A shallow surface of helices is an awkward thing to grip. At this site on a bacterial HEAT repeat domain-containing protein, greasy leucine, isoleucine and phenylalanine side chains lay among lysines and glutamates. A binder had to cover the nonpolar groups without cutting the charged ones off from water or a polar partner.

The target sequence was: MHFWVVQNKTVPNEILEELTNSDEWRVRHMIASKNKITETIQKKLAIDREVLVRSSIARNKKVKLSVLLLLINDEDEEIRNMAKERIFKGEYNE

The starting binder, a nanobody, was: QVQLVESGGGLVQAGASLRLSCAASGSDTSFSPILNGWYRQAPGKQRELVAAILDIIDAENYADSVKGRFTISRDRAKNMVYLQMNSLKPEDTAVYYCNFVYMYGGRVGRSWGQGTQVTVSS

A model of the two together, with the target as the first chain:
């Protein structure tokens, strides 16, 4: 069960990257909400097939500008709007 | 890397217009604009967004206090950003700063201008 592994605060980023390939969207969703994930993980989850995973990236407190730029063209309107608002307000990491 | 020079500020009466200009330049011109905008800071207040253009989708954003009075525009060929300020009010008095966010070599860069003073007397 990968879900409780993802809840661990000290999980190495290499393990998180492997878990981004989980078929269980709830695992990927949990990773998307973590503050200590790399830009590479953020970018991968920003194009995830599950809208809830991408939405979690759009709301991530440590999201990079480069990742928000992927989301301004997302198929989901709420995700596009959130990404644009955060870019304009400067609510992102560089 | 990218240097910004503002111009067009000054002292005007309430109801007047001013046009601010911001020229972006640098020793290397292979940067890609992301977000170009104007911010302002009045004495004793925090710097606030006035208007900005998100380059990729040409989306514009304005502070509520300036909607309908201010218009942002740009000239991509000249790397210029403009702020047309109409119906100026005393509360628009501030130092106005140009800001460019850009991509260069796969990295995000940010530059601020030195600021230009706008003073609106009643």
């Amino acid at each position: 069960m990968h879900f409780w592994v993802v809840q661990n605060k000290t999980v190495p980023n290499e393990i998180l990257e492997e878990l981004t390939n989980s078929d269980e969207w709830r695992v990927r969703h949990m990773i998307a909400s973590k503050n200590k994930i790399t830009e590479t993980i953020q970018k991968k989850l920003a194009i995830d097939r599950e809208v809830l995973v991408r939405s979690s990236i759009a709301r991530n407190k440590k999201v990079k500008l480069s990742v928000l730029l992927l989301l301004i063209n997302d198929e989901d309107e709420e995700i596009r709007n959130m990404a644009k608002e955060r870019i304009f307000k400067g609510e992102y990491n560089e | 890397q990218v240097q910004l020079v503002e111009s067009g500020g000054g002292l005007v009466q309430a109801g007047a217009s001013l046009r601010l200009s911001c020229a972006a330049s640098g020793s290397d011109t292979s940067f890609s604009p992301i977000l170009n905008g104007w911010y302002r800071q009045a004495p004793g207040k925090q710097r606030e967004l006035v208007a900005a253009i998100l380059d990729i989708i040409d989306a514009e954003n304005y502070a509520d206090s300036v909607k309908g009075r201010f218009t942002i525009s740009r000239d991509r060929a000249k790397n210029m950003v403009y702020l047309q300020m109409n119906s100026l009010k005393p509360e628009d008095t501030a130092v106005y700063y140009c800001n460019f966010v850009y991509m260069y070599g796969g990295r995000v860069g940010r530059s601020w201008g030195q600021g230009t003073q706008v003073t609106v007397s009643s």

Residues are numbered sequentially along each chain, not by an antibody scheme. None of these binders was made or assayed, so every structure and binding effect here is a prediction. A script chose the substitutions, and each design was built on, and compared with, the best design so far. At first that was the starting nanobody, which the model could not place reliably on the target.

The first design had methionine in place of Ala52, in the binder's CDR2 loop, and it performed about the same in silico. The longer, flexible side chain offered more nonpolar surface, but the nanobody still had no dependable position. The substitution was not kept.

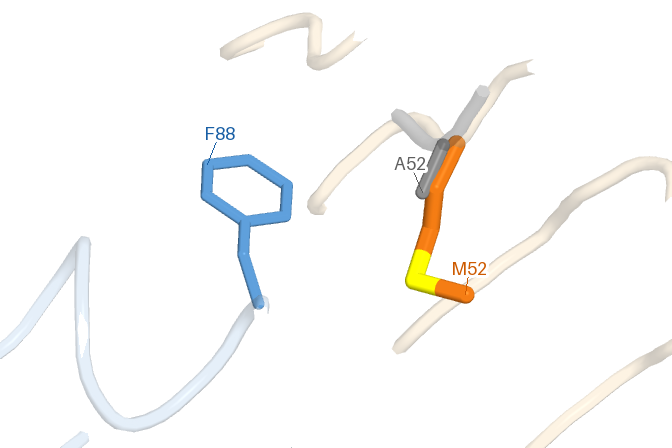
Methionine in place of binder Ala52 near target Phe88, with the old side chain gray, the new one orange and target residues blue. These views use one predicted model apiece and draw its polar contacts as dashes; the text counts only contacts that most of the models share.

Proline in place of Ile57 in CDR2, together with alanine in place of Val101 in CDR3, underperformed in silico. Proline restricts a backbone and alanine removes bulk, but with neither complex settled, no contact could account for the decline.

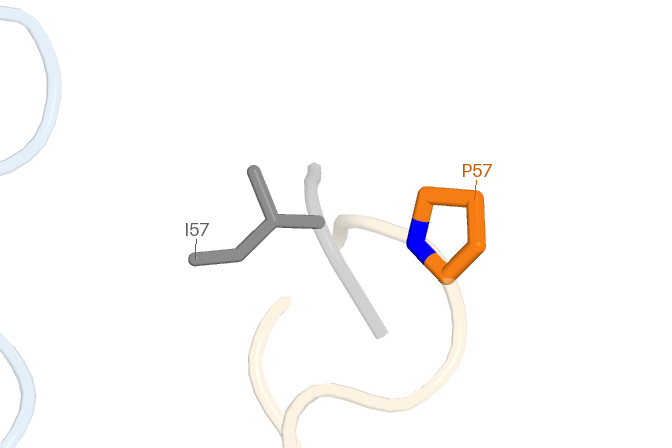
Proline in place of binder Ile57, with the old binder laid onto the new pose and no target residue close enough to draw.

With isoleucine in place of Leu35 in CDR1 and asparagine in place of Arg110 in CDR3, the nanobody was less likely to bind, by the model. One substitution moved a branch point and the other removed a positive charge. The binding arrangement remained uncertain, and so did the cause.

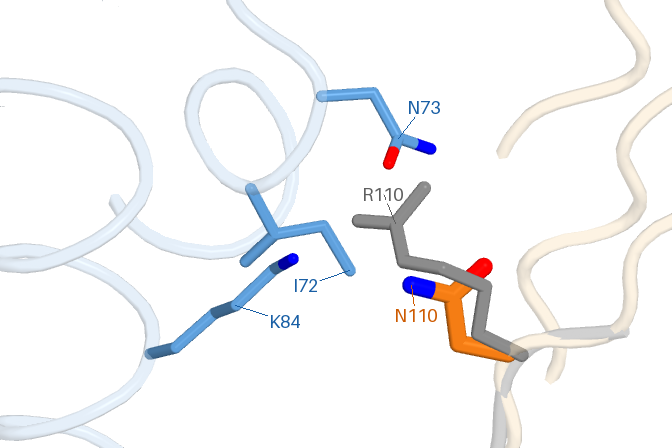
Asparagine in place of binder Arg110 near target Ile72, Asn73 and Lys84, with the old binder laid onto the new pose.

Valine in place of Leu54, in CDR2, was disfavored by the calculation. Valine is a carbon smaller and branches next to the backbone. Its shorter reach may have mattered, though there was no trustworthy interface in which to check.

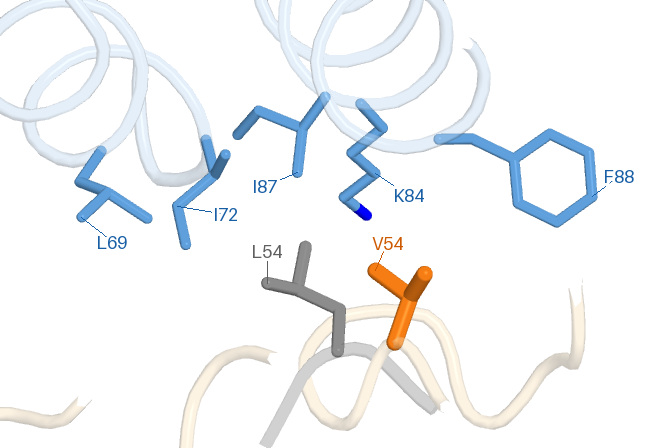
Valine in place of binder Leu54, with target Leu69, Ile72, Lys84, Ile87 and Phe88.

Next came isoleucine in place of Ala59 and leucine in place of Asn61, both in CDR2, and the result was expected to be a weaker binder. Making the loop greasier was not enough to give it a definite place on the target.

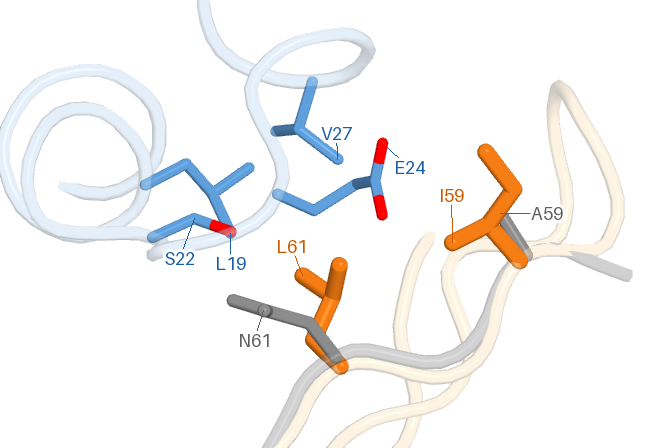
Isoleucine and leucine in place of binder Ala59 and Asn61 near target Leu19, Ser22, Glu24 and Val27, with the old binder laid onto the new pose.

Valine in place of Leu54 returned alongside aspartate in place of Glu60, and this design also underperformed in silico. Shortening the acidic CDR2 side chain did not rescue the valine, and again there were no reliable contacts to interpret. The starting nanobody remained the best design so far.

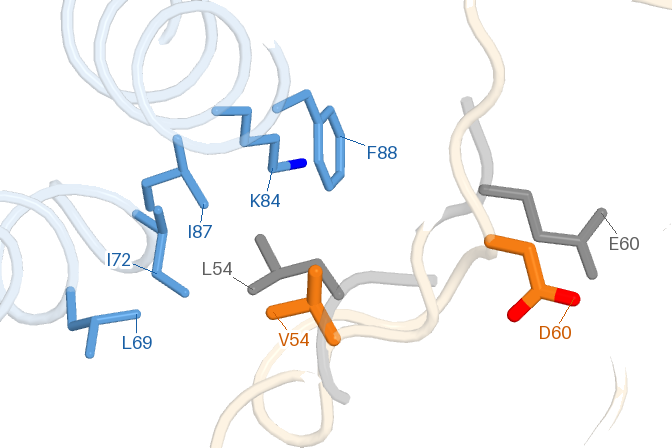
Valine and aspartate in place of binder Leu54 and Glu60, with target Leu69, Ile72, Lys84, Ile87 and Phe88.

Valine in place of Ile34 in CDR1, with leucine in place of Ala52, outperformed the starting nanobody in silico. A well-defined complex appeared, with binder Val34 resting against target Leu69 and binder Leu52 against target Phe88. Both pairings could hide nonpolar surface from water. Methionine at 52 had not achieved this, so leucine's shape, the smaller residue at 34, or both may have been responsible. Both substitutions were carried forward.

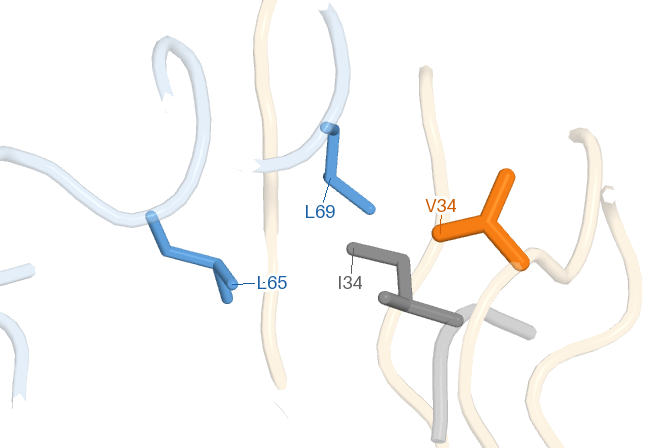
Valine in place of binder Ile34, with target Leu65 and Leu69.

Alanine in place of Ile56, in CDR2, left the modelled interaction about as strong as before. The isoleucine had leaned on target Ile72, which the alanine only grazed. That packing apparently contributed little, but the best design so far kept its isoleucine.

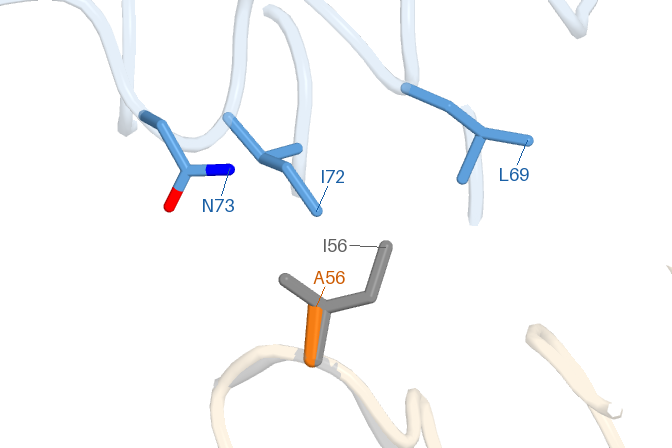
Alanine in place of binder Ile56, with target Leu69, Ile72 and Asn73.

A design with leucine in place of Ile57 and tyrosine in place of Arg110 was much less likely to bind, by the model. Binder Ile57 had lain against target Lys84, while binder Arg110 had hydrogen-bonded to target Tyr92 and formed a salt bridge with Glu94. Now the complex was no longer well defined. Losing the charge pair may have contributed, but the two substitutions could not be separated.

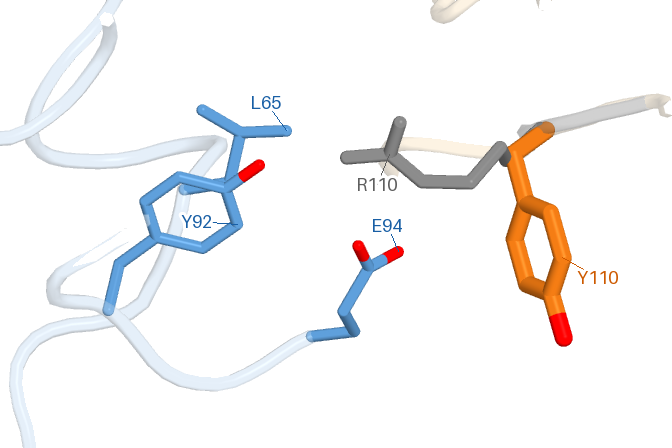
Tyrosine in place of binder Arg110 near target Leu65, Tyr92 and Glu94, with the variant laid onto the earlier pose.

Glutamate in place of Ile56 and serine in place of Val101 made the modelled interaction far weaker. The old side chains had touched target Ile72 and Leu65, respectively, and the new design had no reliable placement. Since alanine had been tolerated at 56, lost bulk there was an unlikely explanation. A charge beside Ile72 or a hydroxyl beside Leu65 seemed more plausible.

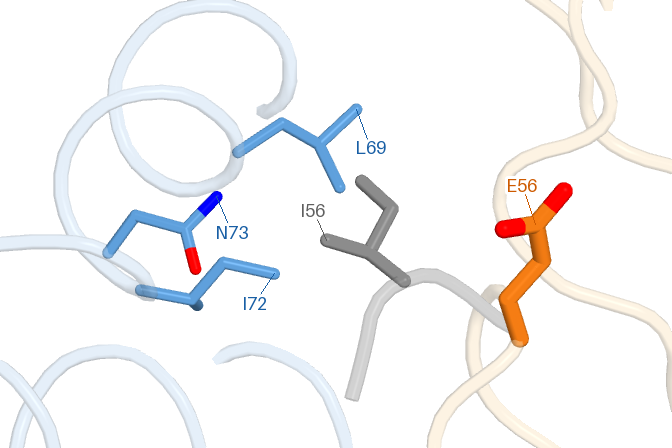
Glutamate in place of binder Ile56 near target Leu69, Ile72 and Asn73, with the variant laid onto the earlier pose.

Isoleucine in place of Leu54 was favored by the calculation. The leucine had met target Ile72 and Phe88, whereas its isomer met Lys84, Ile87 and Phe88. Binder Leu35 also took over from Val101 against target Leu65. Isoleucine branches near the backbone like valine but keeps leucine's size, and that combination may have fitted this helix better. This became the best design so far.

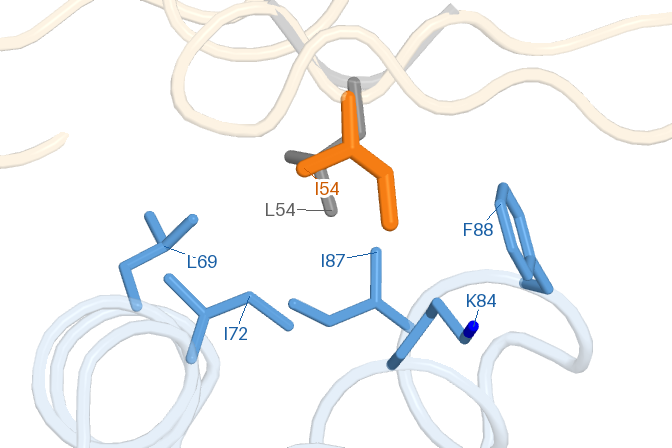
Isoleucine in place of binder Leu54, with target Leu69, Ile72, Lys84, Ile87 and Phe88.

With alanine in place of Leu52 and leucine in place of Ile57, the modelled interaction got weaker. Binder Leu52 had covered target Ile87 and Phe88, but alanine made no lasting contact. Residue 57 left Ile72 for those same residues while staying on Lys84. Binder Asn61 and Arg110 picked up contacts, but Leu35 lost Leu65 and Ile87, and Ile54 lost Lys84. The rearrangement apparently did not replace the packing given up, and the design was dropped.

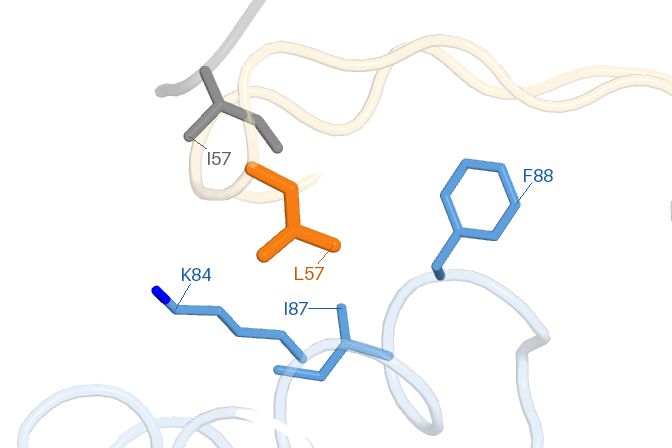
Leucine in place of binder Ile57 near target Lys84, Ile87 and Phe88, with the old binder laid onto the new pose.

Glutamine in place of Ile57 and tyrosine in place of Ala59 gave what was expected to be a stronger binder. Like the isoleucine, Gln57 packed against target Ile72 and Lys84, but it added hydrogen bonds to the Ile72 backbone and to Asn73. Ala59 had scarcely reached target Lys84 and Phe88; Tyr59 lay along Lys84 and hydrogen-bonded to Glu85. Each new side chain combined packing with a polar tip, which probably suited this mixed surface.

Elsewhere, binder Leu35 and Met103 reached target Leu69, and framework Leu49 met Phe88 as Ile54 left it. Both substitutions were kept, with their separate contributions unknown.

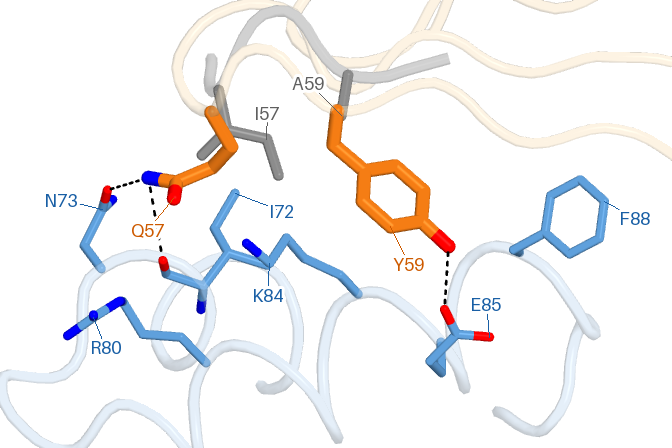
Glutamine and tyrosine in place of binder Ile57 and Ala59, with target Ile72, Asn73, Arg80, Lys84, Glu85 and Phe88.

The combination of tyrosine in place of Leu35 and leucine in place of Val101 was heavily disfavored by the calculation. Binder Leu35 had nestled against target Leu69 and Ile87, with Val101 just brushing Leu65 and Leu69. Both replacements were larger, and the model could no longer seat the nanobody with confidence. Crowding at either position was a reasonable guess.

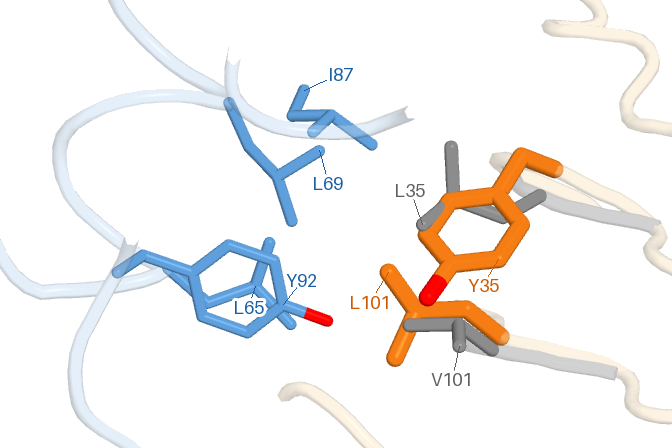
Tyrosine and leucine in place of binder Leu35 and Val101, with target Leu65, Leu69, Ile87 and Tyr92.

Alanine in place of Ile56, this time with histidine in place of Arg110, outperformed the best design so far in silico. Ala56 stayed against target Ile72. His110 exchanged arginine's hydrogen bond to target Tyr92 and salt bridge with Glu94 for a hydrogen bond to Glu94, so that salt bridge was evidently dispensable.

Binder Ile54 gained target Ile72 and Met103 gained Ser66, while Leu52 lost Ile87 and Gln57 traded its packing for a hydrogen bond to Lys84. Alanine alone had been neutral in an earlier background, which hinted at a role for histidine without isolating it. Both were carried forward.

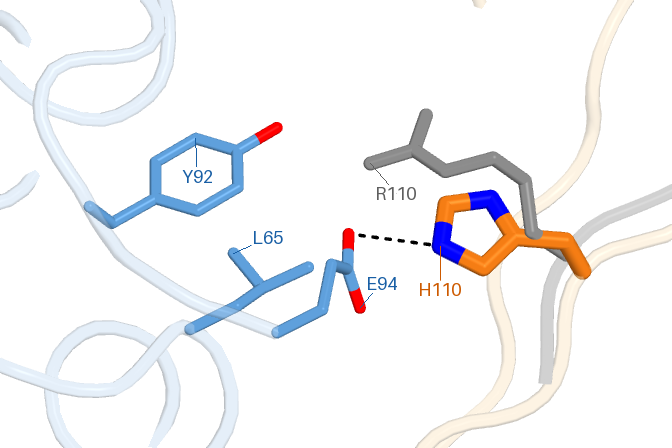
Histidine in place of binder Arg110, with target Leu65, Tyr92 and Glu94.

Histidine in place of Asn61 underperformed badly in silico. The asparagine had sat against target Phe88, and with histidine the complex lost its definition. Leucine here had also belonged to a disfavored design, so the spot may have needed a small polar side chain.

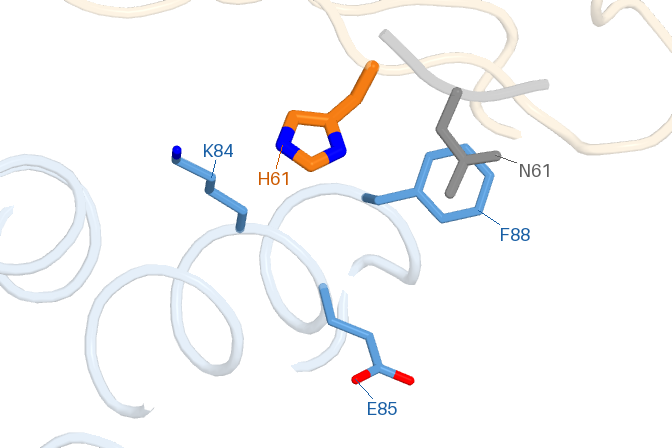
Histidine in place of binder Asn61, with target Lys84, Glu85 and Phe88.

Leucine in place of Ile54 and histidine in place of Tyr59 were together expected to make a much weaker binder. Residue 54 kept target Ile72 and Lys84 but lost Ile87. The shorter His59 hardly reached Lys84 and lacked tyrosine's hydrogen bond to Glu85. Binder Leu35 also came away from Leu69 and Ile87, and Ala56 from Ile72. A new salt bridge between binder Asp55 and target Lys84 apparently could not offset these losses.

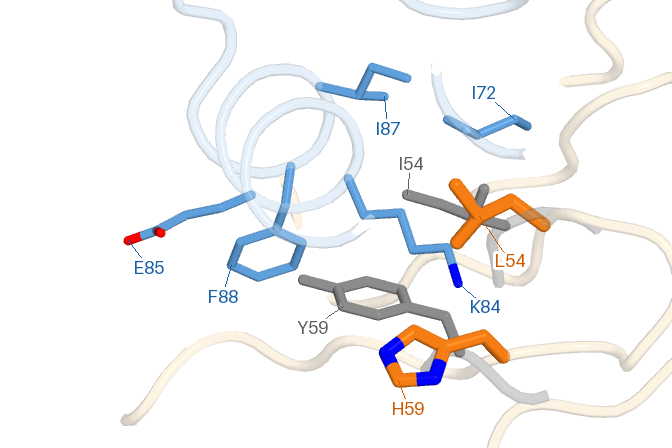
Leucine and histidine in place of binder Ile54 and Tyr59, with target Ile72, Lys84, Glu85, Ile87 and Phe88.

With serine in place of Val108, in CDR3, the modelled interaction got much weaker. The valine had touched target Ser66, and the serine touched both Ser66 and Leu65, so local contacts did not explain the drop. Farther away, binder Gln57 regained its packing on Ile72, but Ile54 lost Ile72 and Ile87, and Ala56 lost Ile72. Valine may have helped hold the whole nanobody at a suitable angle.

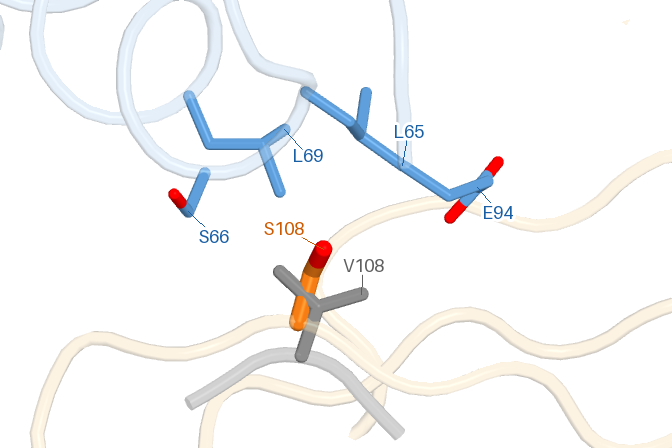
Serine in place of binder Val108, with target Leu65, Ser66, Leu69 and Glu94.

Arginine in place of Tyr59 left the nanobody far less likely to bind, by the model. Tyrosine had packed along target Lys84 and hydrogen-bonded to Glu85, whereas the arginine design found no reliable position. Arginine could in principle pair with the glutamate, but it removed the aromatic ring and brought positive charge near the lysine. With the histidine design, this suggested that tyrosine's ring and reach both mattered.

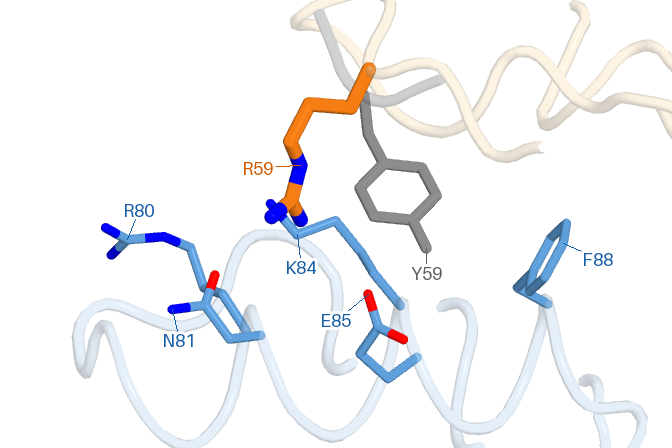
Arginine in place of binder Tyr59 near target Arg80, Asn81, Lys84, Glu85 and Phe88, with the variant laid onto the earlier pose.

The best design overall was the one that introduced Ala56 and His110, on top of Val34, Leu52, Ile54, Gln57 and Tyr59. It far outperformed the starting nanobody in silico, and its interface was predicted with confidence.

Its sequence was: QVQLVESGGGLVQAGASLRLSCAASGSDTSFSPVLNGWYRQAPGKQRELVALIIDAQDYENYADSVKGRFTISRDRAKNMVYLQMNSLKPEDTAVYYCNFVYMYGGRVGHSWGQGTQVTVSS

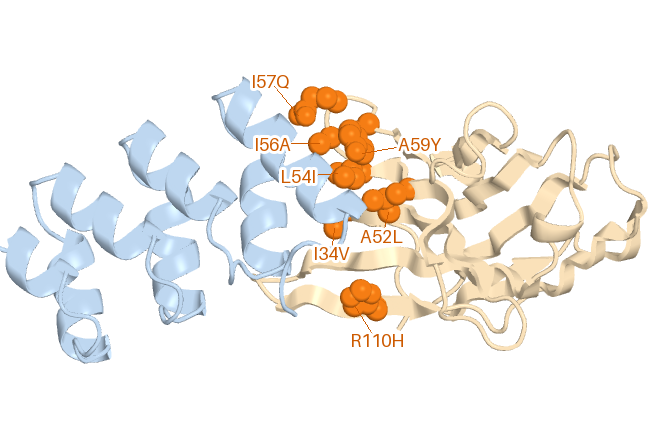
The whole final complex, with the target pale blue, the binder pale orange and side chains that differ from the start as orange spheres.

For this target, the predictions favored medium-sized aliphatic side chains over the nonpolar patch. Binder Val34 and Leu35 covered target Leu69, Leu35 and Ile54 covered Ile87, and Leu52 joined Leu49 and Asn61 around Phe88. Alanine sufficed at 56, beside target Ile72. In CDR3, Val108 rested on target Ser66, while Met103 spanned Ser66, Leu69 and Leu70 and the Gly106 backbone hydrogen-bonded to Lys43, although positions 103 and 106 were never varied.

Around that patch, the calculation favored hydrogen-bonding side chains with the reach to meet their partners: glutamine at 57 for the target's Ile72 backbone, Asn73 and Lys84, tyrosine at 59 for Lys84 and Glu85, and histidine at 110 for Glu94. It disfavored valine or leucine at 54, arginine at 59, histidine at 61 and serine at 108. Paired substitutions also argued, less directly, against enlarging 35 and 101, making 56 and 101 polar, or shrinking 52. In the predictions, close nonpolar packing bordered by hydrogen bonds served this surface best, and a salt bridge was no substitute for that fit.